Mutating a minibinder against a winged helix-turn-helix regulator

The target was a winged helix-turn-helix transcriptional regulator from Actinoplanes, possibly a single domain of it: MHDVRVVTEPPTRAIAAISGRWVLQILWVVLHSGGMRFTEIQRRIPGISPPMLSGRLRRLEEDGLLTRVQHAGAPPRVEYSPTPLAEQLRPLLDELGRWSRDHFDPPPGG

The starting design was a 93-residue minibinder: MSEFQKEKRKALEKFRDVLKELFEKYGIEEKFEEIFNDLKDSPEEVPVPYFEANGKSVTVVYLFQDDYWKLGLDVNGEESEFVLKDNGEIEEK

Predicted complex (target, then binder):
Amino acid sequence: MHDVRVVTEPPTRAIAAISGRWVLQILWVVLHSGGMRFTEIQRRIPGISPPMLSGRLRRLEEDGLLTRVQHAGAPPRVEYSPTPLAEQLRPLLDELGRWSRDHFDPPPGG
Amino acid sequence: MSEFQKEKRKALEKFRDVLKELFEKYGIEEKFEEIFNDLKDSPEEVPVPYFEANGKSVTVVYLFQDDYWKLGLDVNGEESEFVLKDNGEIEEK
């Protein structure tokens, strides 16, 4: 036969970018709310510690999925917003949400 | 200086000794004064300095949450968290 690895290989780079603990939850929250402050994100994700959230936000920023925006003020308001690249993941997250409803919270009568 | 910034700096001093001891524990004490001053002087609501030292990735987070000032440290995935209690004592979580 042959060894066409591209056809059978998983998308390892994409998987690595979104597979860390809490990463998809953070993306979900930010995509559905727009720019959010650190404490607002943490409140929406029960169980995440501040150091874990900080590390995940930094990694997401390094991967080009979030951007850190500082607005003037006292104190300055720092928000994490999705990038255009992250917005391209929204249909995938929406499909995940629908799949989750279908399997864990199915409609009555099914 | 805002009232929030005054309270933030005042509370941070209560964490000085515990954070210094942690930096010593992880062999990164040469970074302590720089990082502590970064936390103290940061205008941000939630300063989150990050650095690499001695082959370790280190994150510090200082915030006011749930009516308490809290300090978090992560060194290569090993987390430490502390809360400043009403009585002025530092409690490790």
């Amino acid at each position: 036969m042959h060894d066409v690895r591209v056809v059978t290989e998983p998308p390892t780079r994409a998987i690595a970018a979104i597979s860390g603990r809490w990463v998809l939850q953070i993306l979900w929250v930010v995509l559905h709310s727009g720019g959010m402050r650190f404490t607002e994100i943490q409140r929406r994700i029960p169980g995440i510690s501040p150091p874990m959230l900080s590390g995940r936000l930094r990694r997401l920023e390094e991967d080009g999925l979030l951007t850190r925006v500082q607005h003037a003020g006292a104190p300055p308001r720092v928000e994490y917003s999705p990038t255009p690249l992250a917005e391209q993941l929204r249909p995938l997250l929406d499909e995940l949400g629908r799949w989750s409803r279908d399997h864990f919270d199915p409609p009555p009568g099914g | 200086m805002s009232e929030f910034q005054k309270e933030k700096r005042k509370a941070l001093e209560k964490f000085r000794d515990v954070l210094k001891e942690l930096f010593e524990k992880y062999g990164i004490e040469e970074k302590f004064e720089e990082i502590f001053n970064d936390l103290k002087d940061s205008p941000e609501e939630v300063p989150v300095p990050y650095f690499e030292a001695n082959g370790k990735s280190v994150t510090v987070v200082y915030l006011f949450q749930d009516d308490y000032w809290k300090l978090g440290l992560d060194v290569n995935g090993e987390e430490s968290e502390f809360v400043l209690k009403d009585n002025g004592e530092i409690e490790e979580k």

The site spanned the target's helices (F38, T39, Q42, R43, P50, P51, M52, S54, R58), strands (R68, Q70, V78, Y80) and loops (R37, S49, P75, P76). On a binder loop, E44 and E45 formed salt bridges with target R68 and R37, flanked by P43, V46 and V48. From the binder's strands, V61 and L63 covered target F38 and P50, Y50 lay against target R58, and Q65 and E79 made hydrogen bonds.

All structures and binding outcomes here were computed, not measured. Each round mutated the best design so far, called the parent sequence, and was compared with it.

Round 1. In a word, the prediction for V48P was worse, and by a wide margin. The binder's loop valine had rested against target S54, but the proline variant could not be placed on the target with confidence. Proline restricts the backbone and lacks an amide hydrogen, so it may have distorted the loop. The valine stayed.

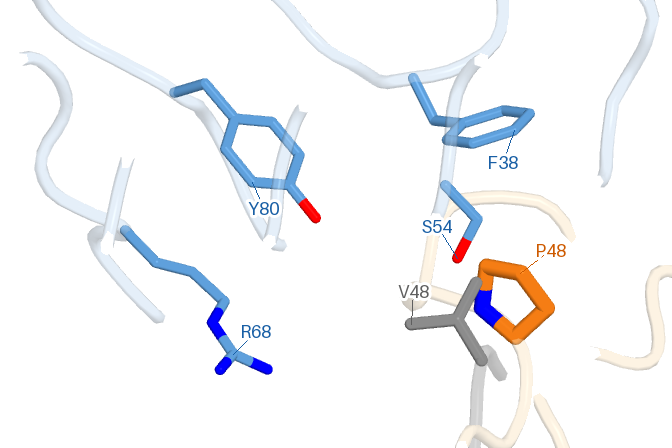
V48P near target F38, S54, R68 and Y80, with the old side chain gray, the new one orange and target residues blue. Here and below, any dashes link polar atoms that lie close in one sampled model; the description keeps to bonds found in a majority of the models.

Round 2. E44D+Y50E+E79Y made predicted binding much weaker. In the parent sequence, E44 had paired with target R68 and touched V78, Y50 had lain against target R58, and E79 had hydrogen-bonded to target S49. The variant gave no reliable complex and was dropped. A shortened acid, a lost ring or a bulky new tyrosine could each have been responsible.

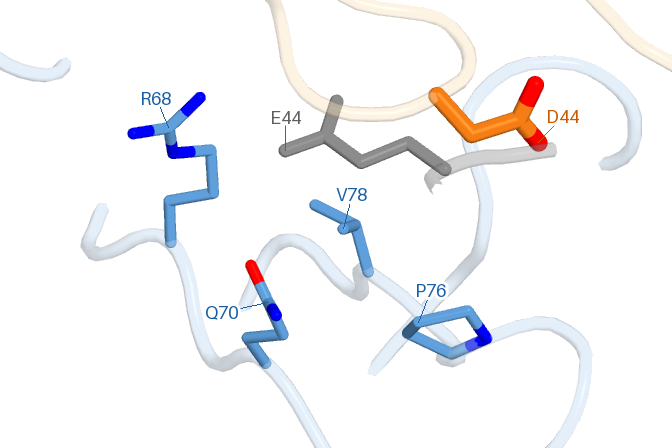
E44D near target R68, Q70, P76 and V78.

Round 3. Judged against the parent sequence, E45A conferred diminished predicted binding. Alanine removed the carboxylate that had formed a salt bridge with target R37, and the binder's position became uncertain. This suggested that the glutamate helped anchor the loop, and it was retained.

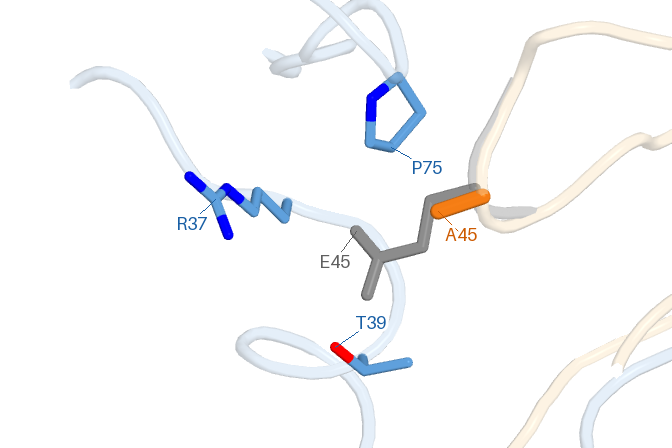
E45A near target R37, T39 and P75.

Round 4. The Q65V variant was set against the parent sequence, and its predicted binding was about the same. On the binder's second strand, glutamine had hydrogen-bonded to target Q42, whereas valine nestled against target T39 and Q42. Nonpolar contact apparently made up for the lost bond, but with no gain the mutation was not kept.

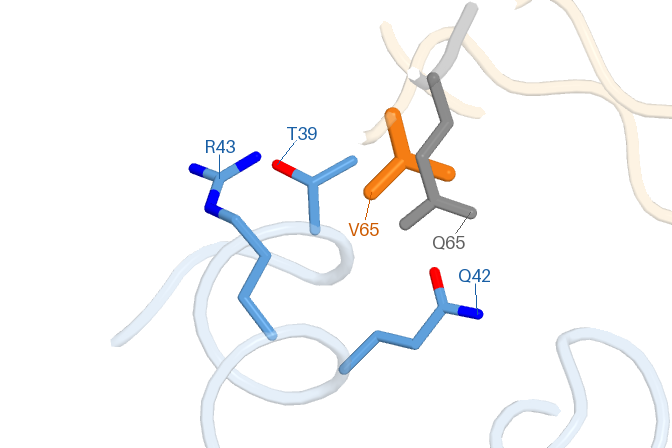
Q65V near target T39, Q42 and R43.

Round 5. The short verdict on E45K was a far worse prediction. The salt bridge to target R37 gave way to a positive side chain, and no dependable pose emerged. Repulsion between lysine and arginine plausibly compounded the loss seen with alanine. The parent sequence stood.

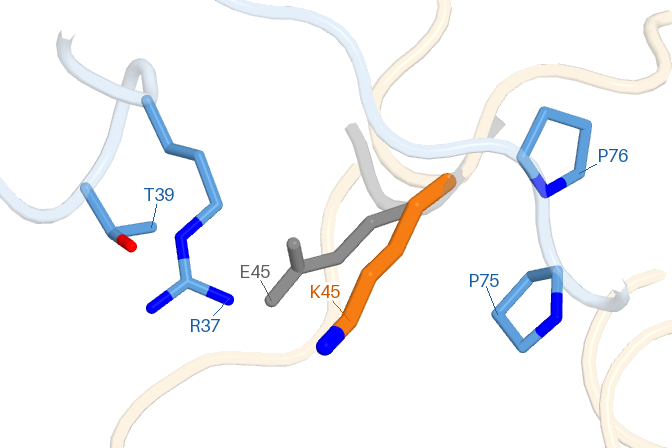
E45K near target R37, T39, P75 and P76.

Round 6. E81N made predicted binding stronger. The glutamate, on the binder's fourth strand, had only grazed target S49, P50 and P51, while asparagine settled against P51. A shorter, neutral side chain may have suited a proline-rich surface that offered no charged partner. E81N entered the parent sequence, in which binder E79 now also leaned on target P51.

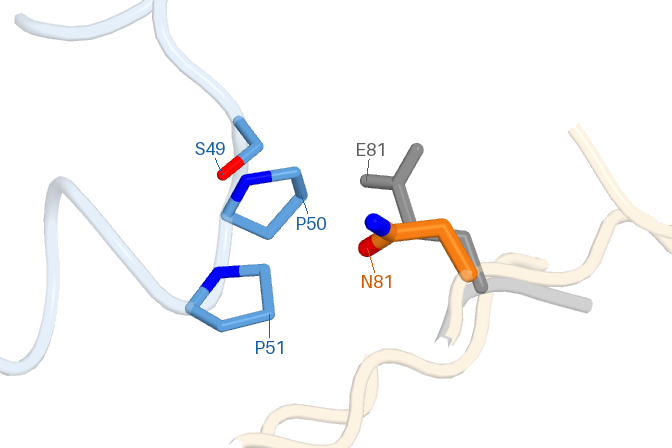
E81N near target S49, P50 and P51.

Round 7. Relative to this new parent sequence, Q65F conferred improved predicted binding. The binder gave up its hydrogen bond to target Q42, and the ring spread across target T39, Q42 and R43, reaching further than valine had. Even polar residues offer carbon surfaces to pack against, and a broad aromatic face probably made good use of them. Q65F was carried forward.

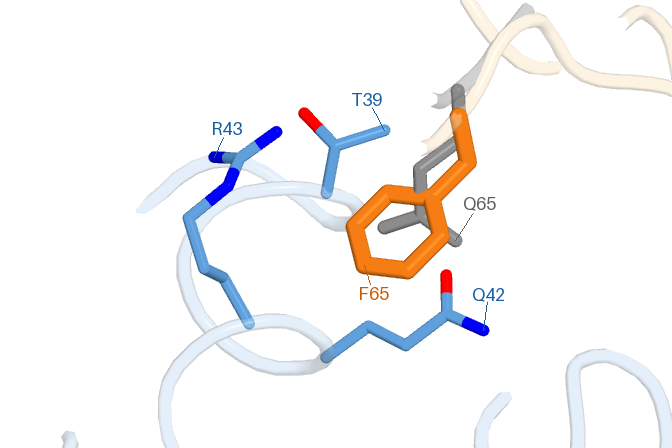
Q65F near target T39, Q42 and R43.

Round 8. When the E79D variant was compared with the parent sequence, its predicted binding was inferior. Like the glutamate, aspartate hydrogen-bonded to target S49 and touched P51, so the contacts did not explain the decline. Being one methylene shorter, it may have made them with poorer geometry. The binder kept E79.

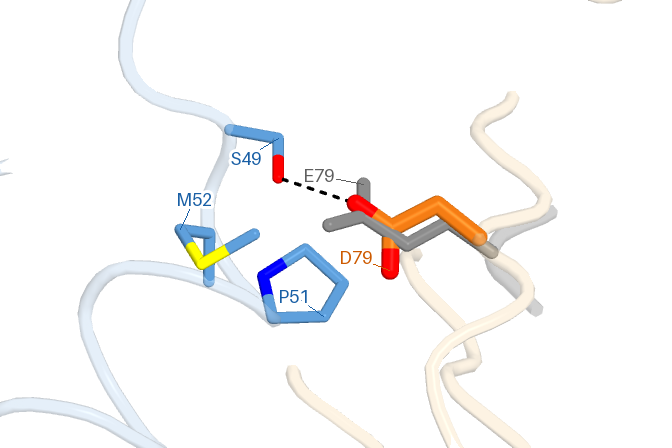
E79D near target S49, P51 and M52.

Round 9. Put briefly, E45D was predicted to be much worse. Aspartate preserved the salt bridge with target R37, but elsewhere binder E79 lost its contact with target P51. Perhaps the shorter acid reached the arginine only by shifting the binder. Together with the alanine and lysine results, this suggested that length mattered as well as charge, and E45 stayed.

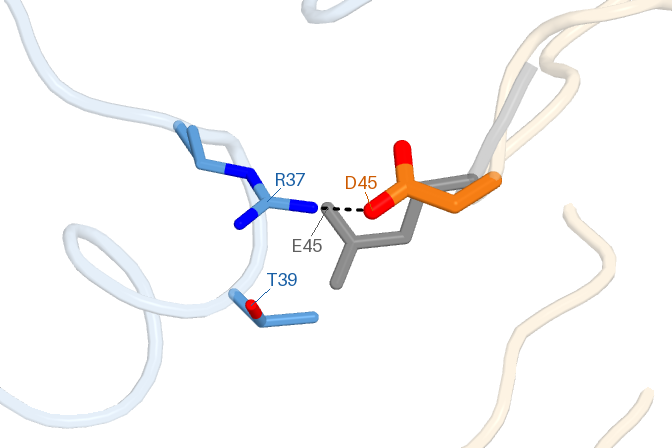
E45D near target R37 and T39.

Round 10. K8R+P43K+F65L weakened predicted binding sharply. K8, in the binder's first helix, had made no lasting contact with the target, while P43 had rested on target P76 and F65 on target T39, Q42 and R43. The variant's placement was too uncertain to show new contacts, and the loss could not be assigned to any single mutation. None was kept.

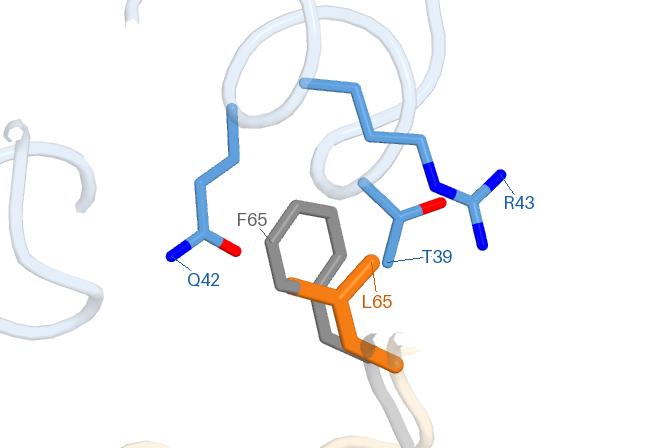
F65L near target T39, Q42 and R43.

Round 11. Judged against the parent sequence, Y50H conferred essentially no change in predicted binding. On the binder's first strand, histidine lay against target R58 as tyrosine had. Either flat ring could apparently serve beside the arginine, with no evident need for the tyrosine hydroxyl. The parent sequence was left unchanged.

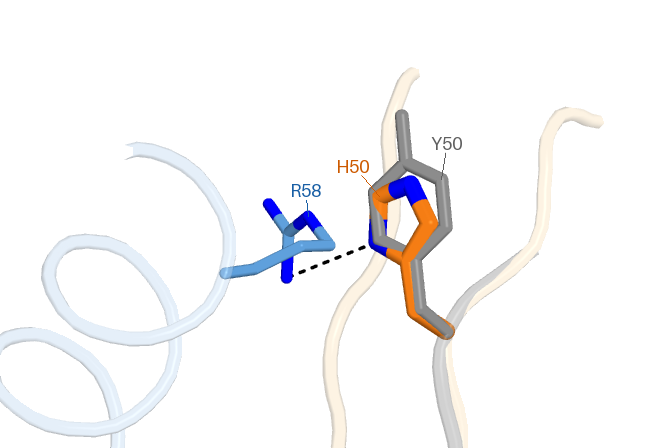
Y50H near target R58.

Round 12. The E44P variant was set against the parent sequence, and its predicted binding was far inferior. The binder's glutamate had paired with target R68 and packed against V78, and without it no trustworthy complex was found. Proline both removed the charge and constrained the loop, and either effect could have mattered. It was discarded.

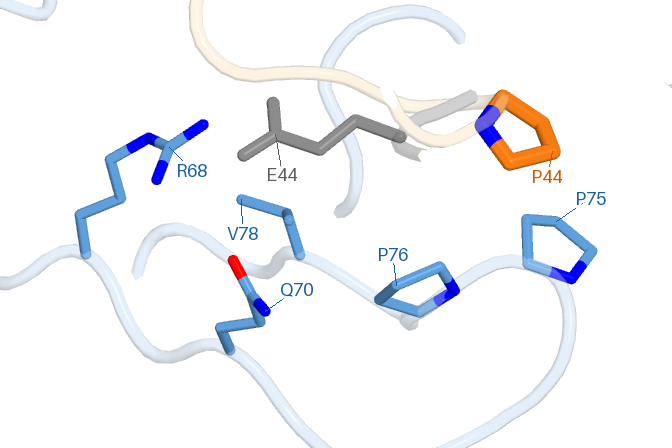
E44P near target R68, Q70, P75, P76 and V78, with the variant laid onto the earlier design's pose.

Round 13. The prediction for V61M could be summed up as much worse. Valine, on the binder's second strand, had fitted against target F38 and P50, whereas the methionine variant had no well-defined pose. Both residues are hydrophobic, so shape was the likelier issue: a long, flexible chain may have crowded a space suited to a compact, branched one. V61 remained.

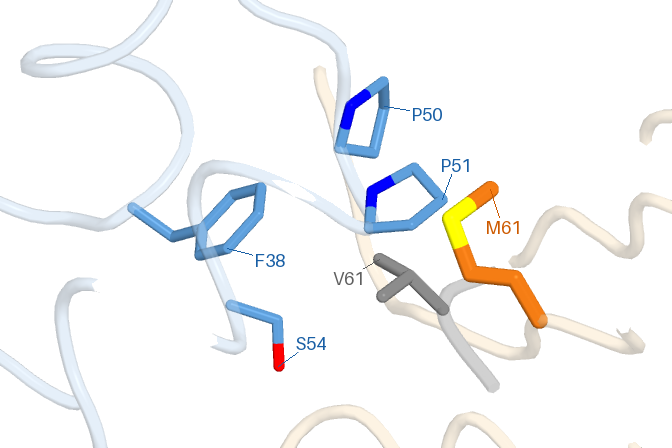
V61M near target F38, P50, P51 and S54.

Round 14. F65L, this time alone, made predicted binding weaker. Leucine touched target T39, Q42 and R43 just as phenylalanine had, so the identity of the partners did not account for the difference. The flat ring probably covered them better, consistent with valine having brought no gain. The binder kept F65.

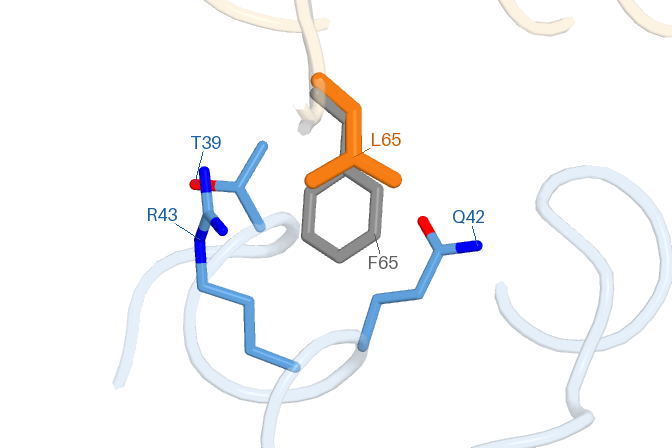
F65L near target T39, Q42 and R43.

Round 15. Relative to the parent sequence, V48I+Y50H+K70Q conferred improved predicted binding. Isoleucine kept the valine's contact with target S54 and also reached target F38. Histidine again lay against target R58, and binder position 70, on the third strand, had no consistent target contact before or after. Since Y50H alone had been neutral, the extra methylene of I48 was a plausible source of the gain, though it was never tested alone. All three mutations joined the parent sequence.

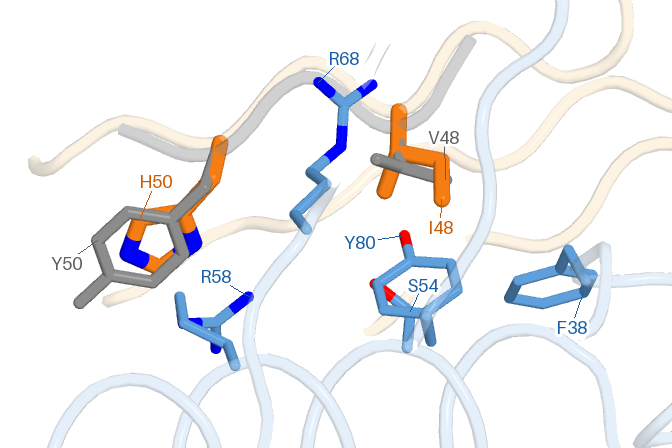
V48I and Y50H near target F38, S54, R58, R68 and Y80.

Round 16. The E79D variant was set against the updated parent sequence, and its predicted binding was again inferior. The hydrogen bond to target S49 and the contact with P51 both survived, leaving no visible cause. The same result in a second background strengthened the case for the longer glutamate, which stayed.

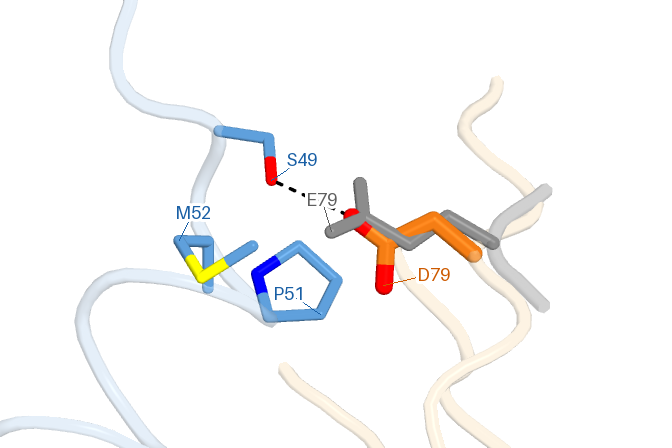
E79D near target S49, P51 and M52.

Round 17. In short, F65K+D74S+N81F was predicted to be far worse. Lysine retained only target Q42 from the ring's footprint and brought a positive charge near target R43. Binder position 74 still just brushed target P51, while F81 packed against target P50 and P51. Binder V61 also gained target P51 and S54, and binder E79 gained target M52, so added contacts did not guarantee a better prediction. Losing F65 was a reasonable suspect, but the mutations were not separated, and all were dropped.

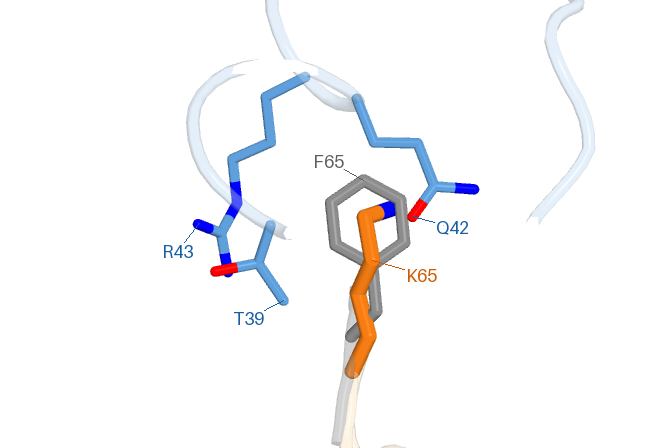
F65K near target T39, Q42 and R43.

Round 18. P43E left predicted binding about the same. The binder's loop proline had sat against target P76, whereas glutamate only skimmed target P75 and P76. That proline-to-proline contact therefore seemed to contribute little. With nothing gained, the parent sequence kept P43.

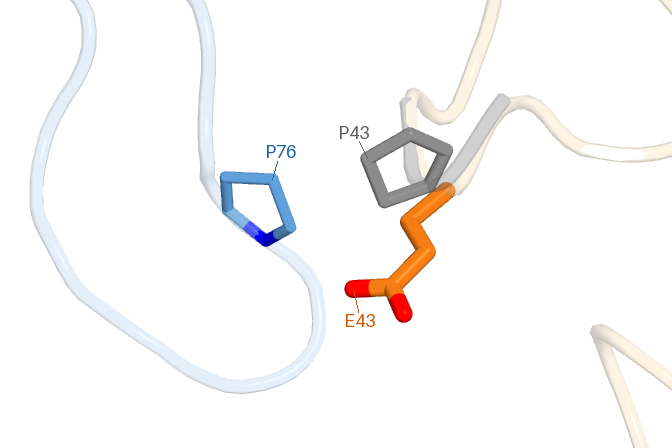
P43E near target P76.

Round 19. Judged against the parent sequence, P43E+F65L+E79D conferred greatly diminished predicted binding. E43 lay against target P76, L65 held target T39 and Q42 but lost R43, and D79 kept target S49 and P51. Binder F4 newly touched target P75, and binder V61 reached target P51. F65L and E79D had each been unfavorable alone, so their costs probably accumulated. The variant was not kept.

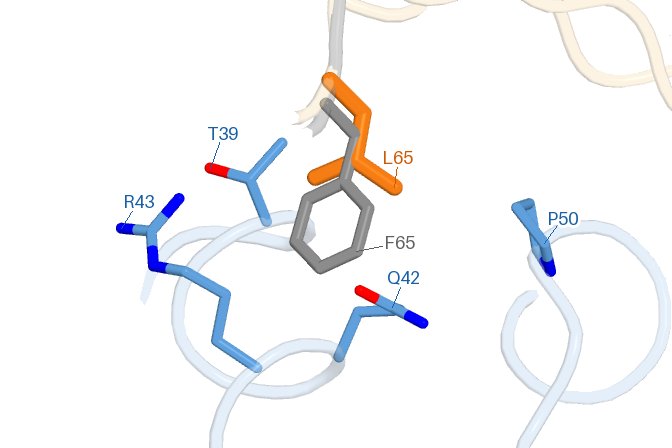
F65L near target T39, Q42, R43 and P50.

The best design overall came from round 15 and carried V48I+Y50H+Q65F+K70Q+E81N. Its interface was modelled with confidence, and its predicted binding was far better than that of the starting design.

Its sequence was: MSEFQKEKRKALEKFRDVLKELFEKYGIEEKFEEIFNDLKDSPEEVPIPHFEANGKSVTVVYLFFDDYWQLGLDVNGEESNFVLKDNGEIEEK

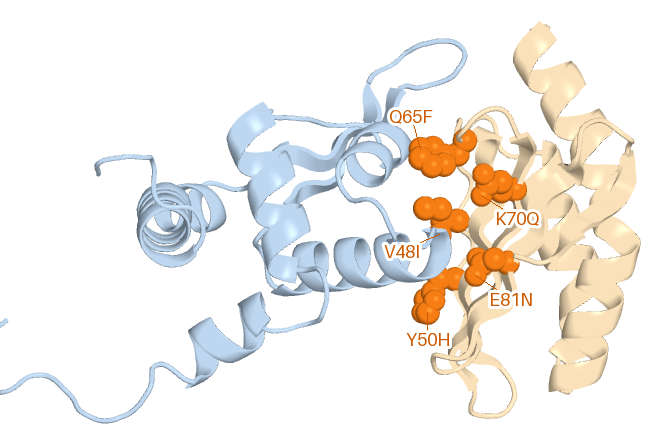
The whole final complex, with the target pale blue, the binder pale orange and the side chains that differ from the start shown as orange spheres.

For this target, the predictions favored glutamates at binder positions 44 and 45, paired with target R68 and R37, next to a hydrophobic patch of binder V46, I48, V61 and L63 around target F38. Within that patch, V46 and L63 were never varied, and I48 was favored only as part of a combination. They also favored phenylalanine at binder position 65 across target T39, Q42 and R43, glutamate at 79 to reach target S49, and a small, neutral asparagine at 81 against target P51. Binder position 50 accepted tyrosine or histidine beside target R58, and position 43 tolerated proline or glutamate.

The predictions argued against proline at binder positions 44 and 48, loss or reversal of the charge at 45, and methionine at 61. They also disfavored changes that might look conservative: aspartate for glutamate at 45 or 79, and leucine for phenylalanine at 65. At those positions, keeping the same partners was not enough, and the length and shape of the side chain appeared to matter too.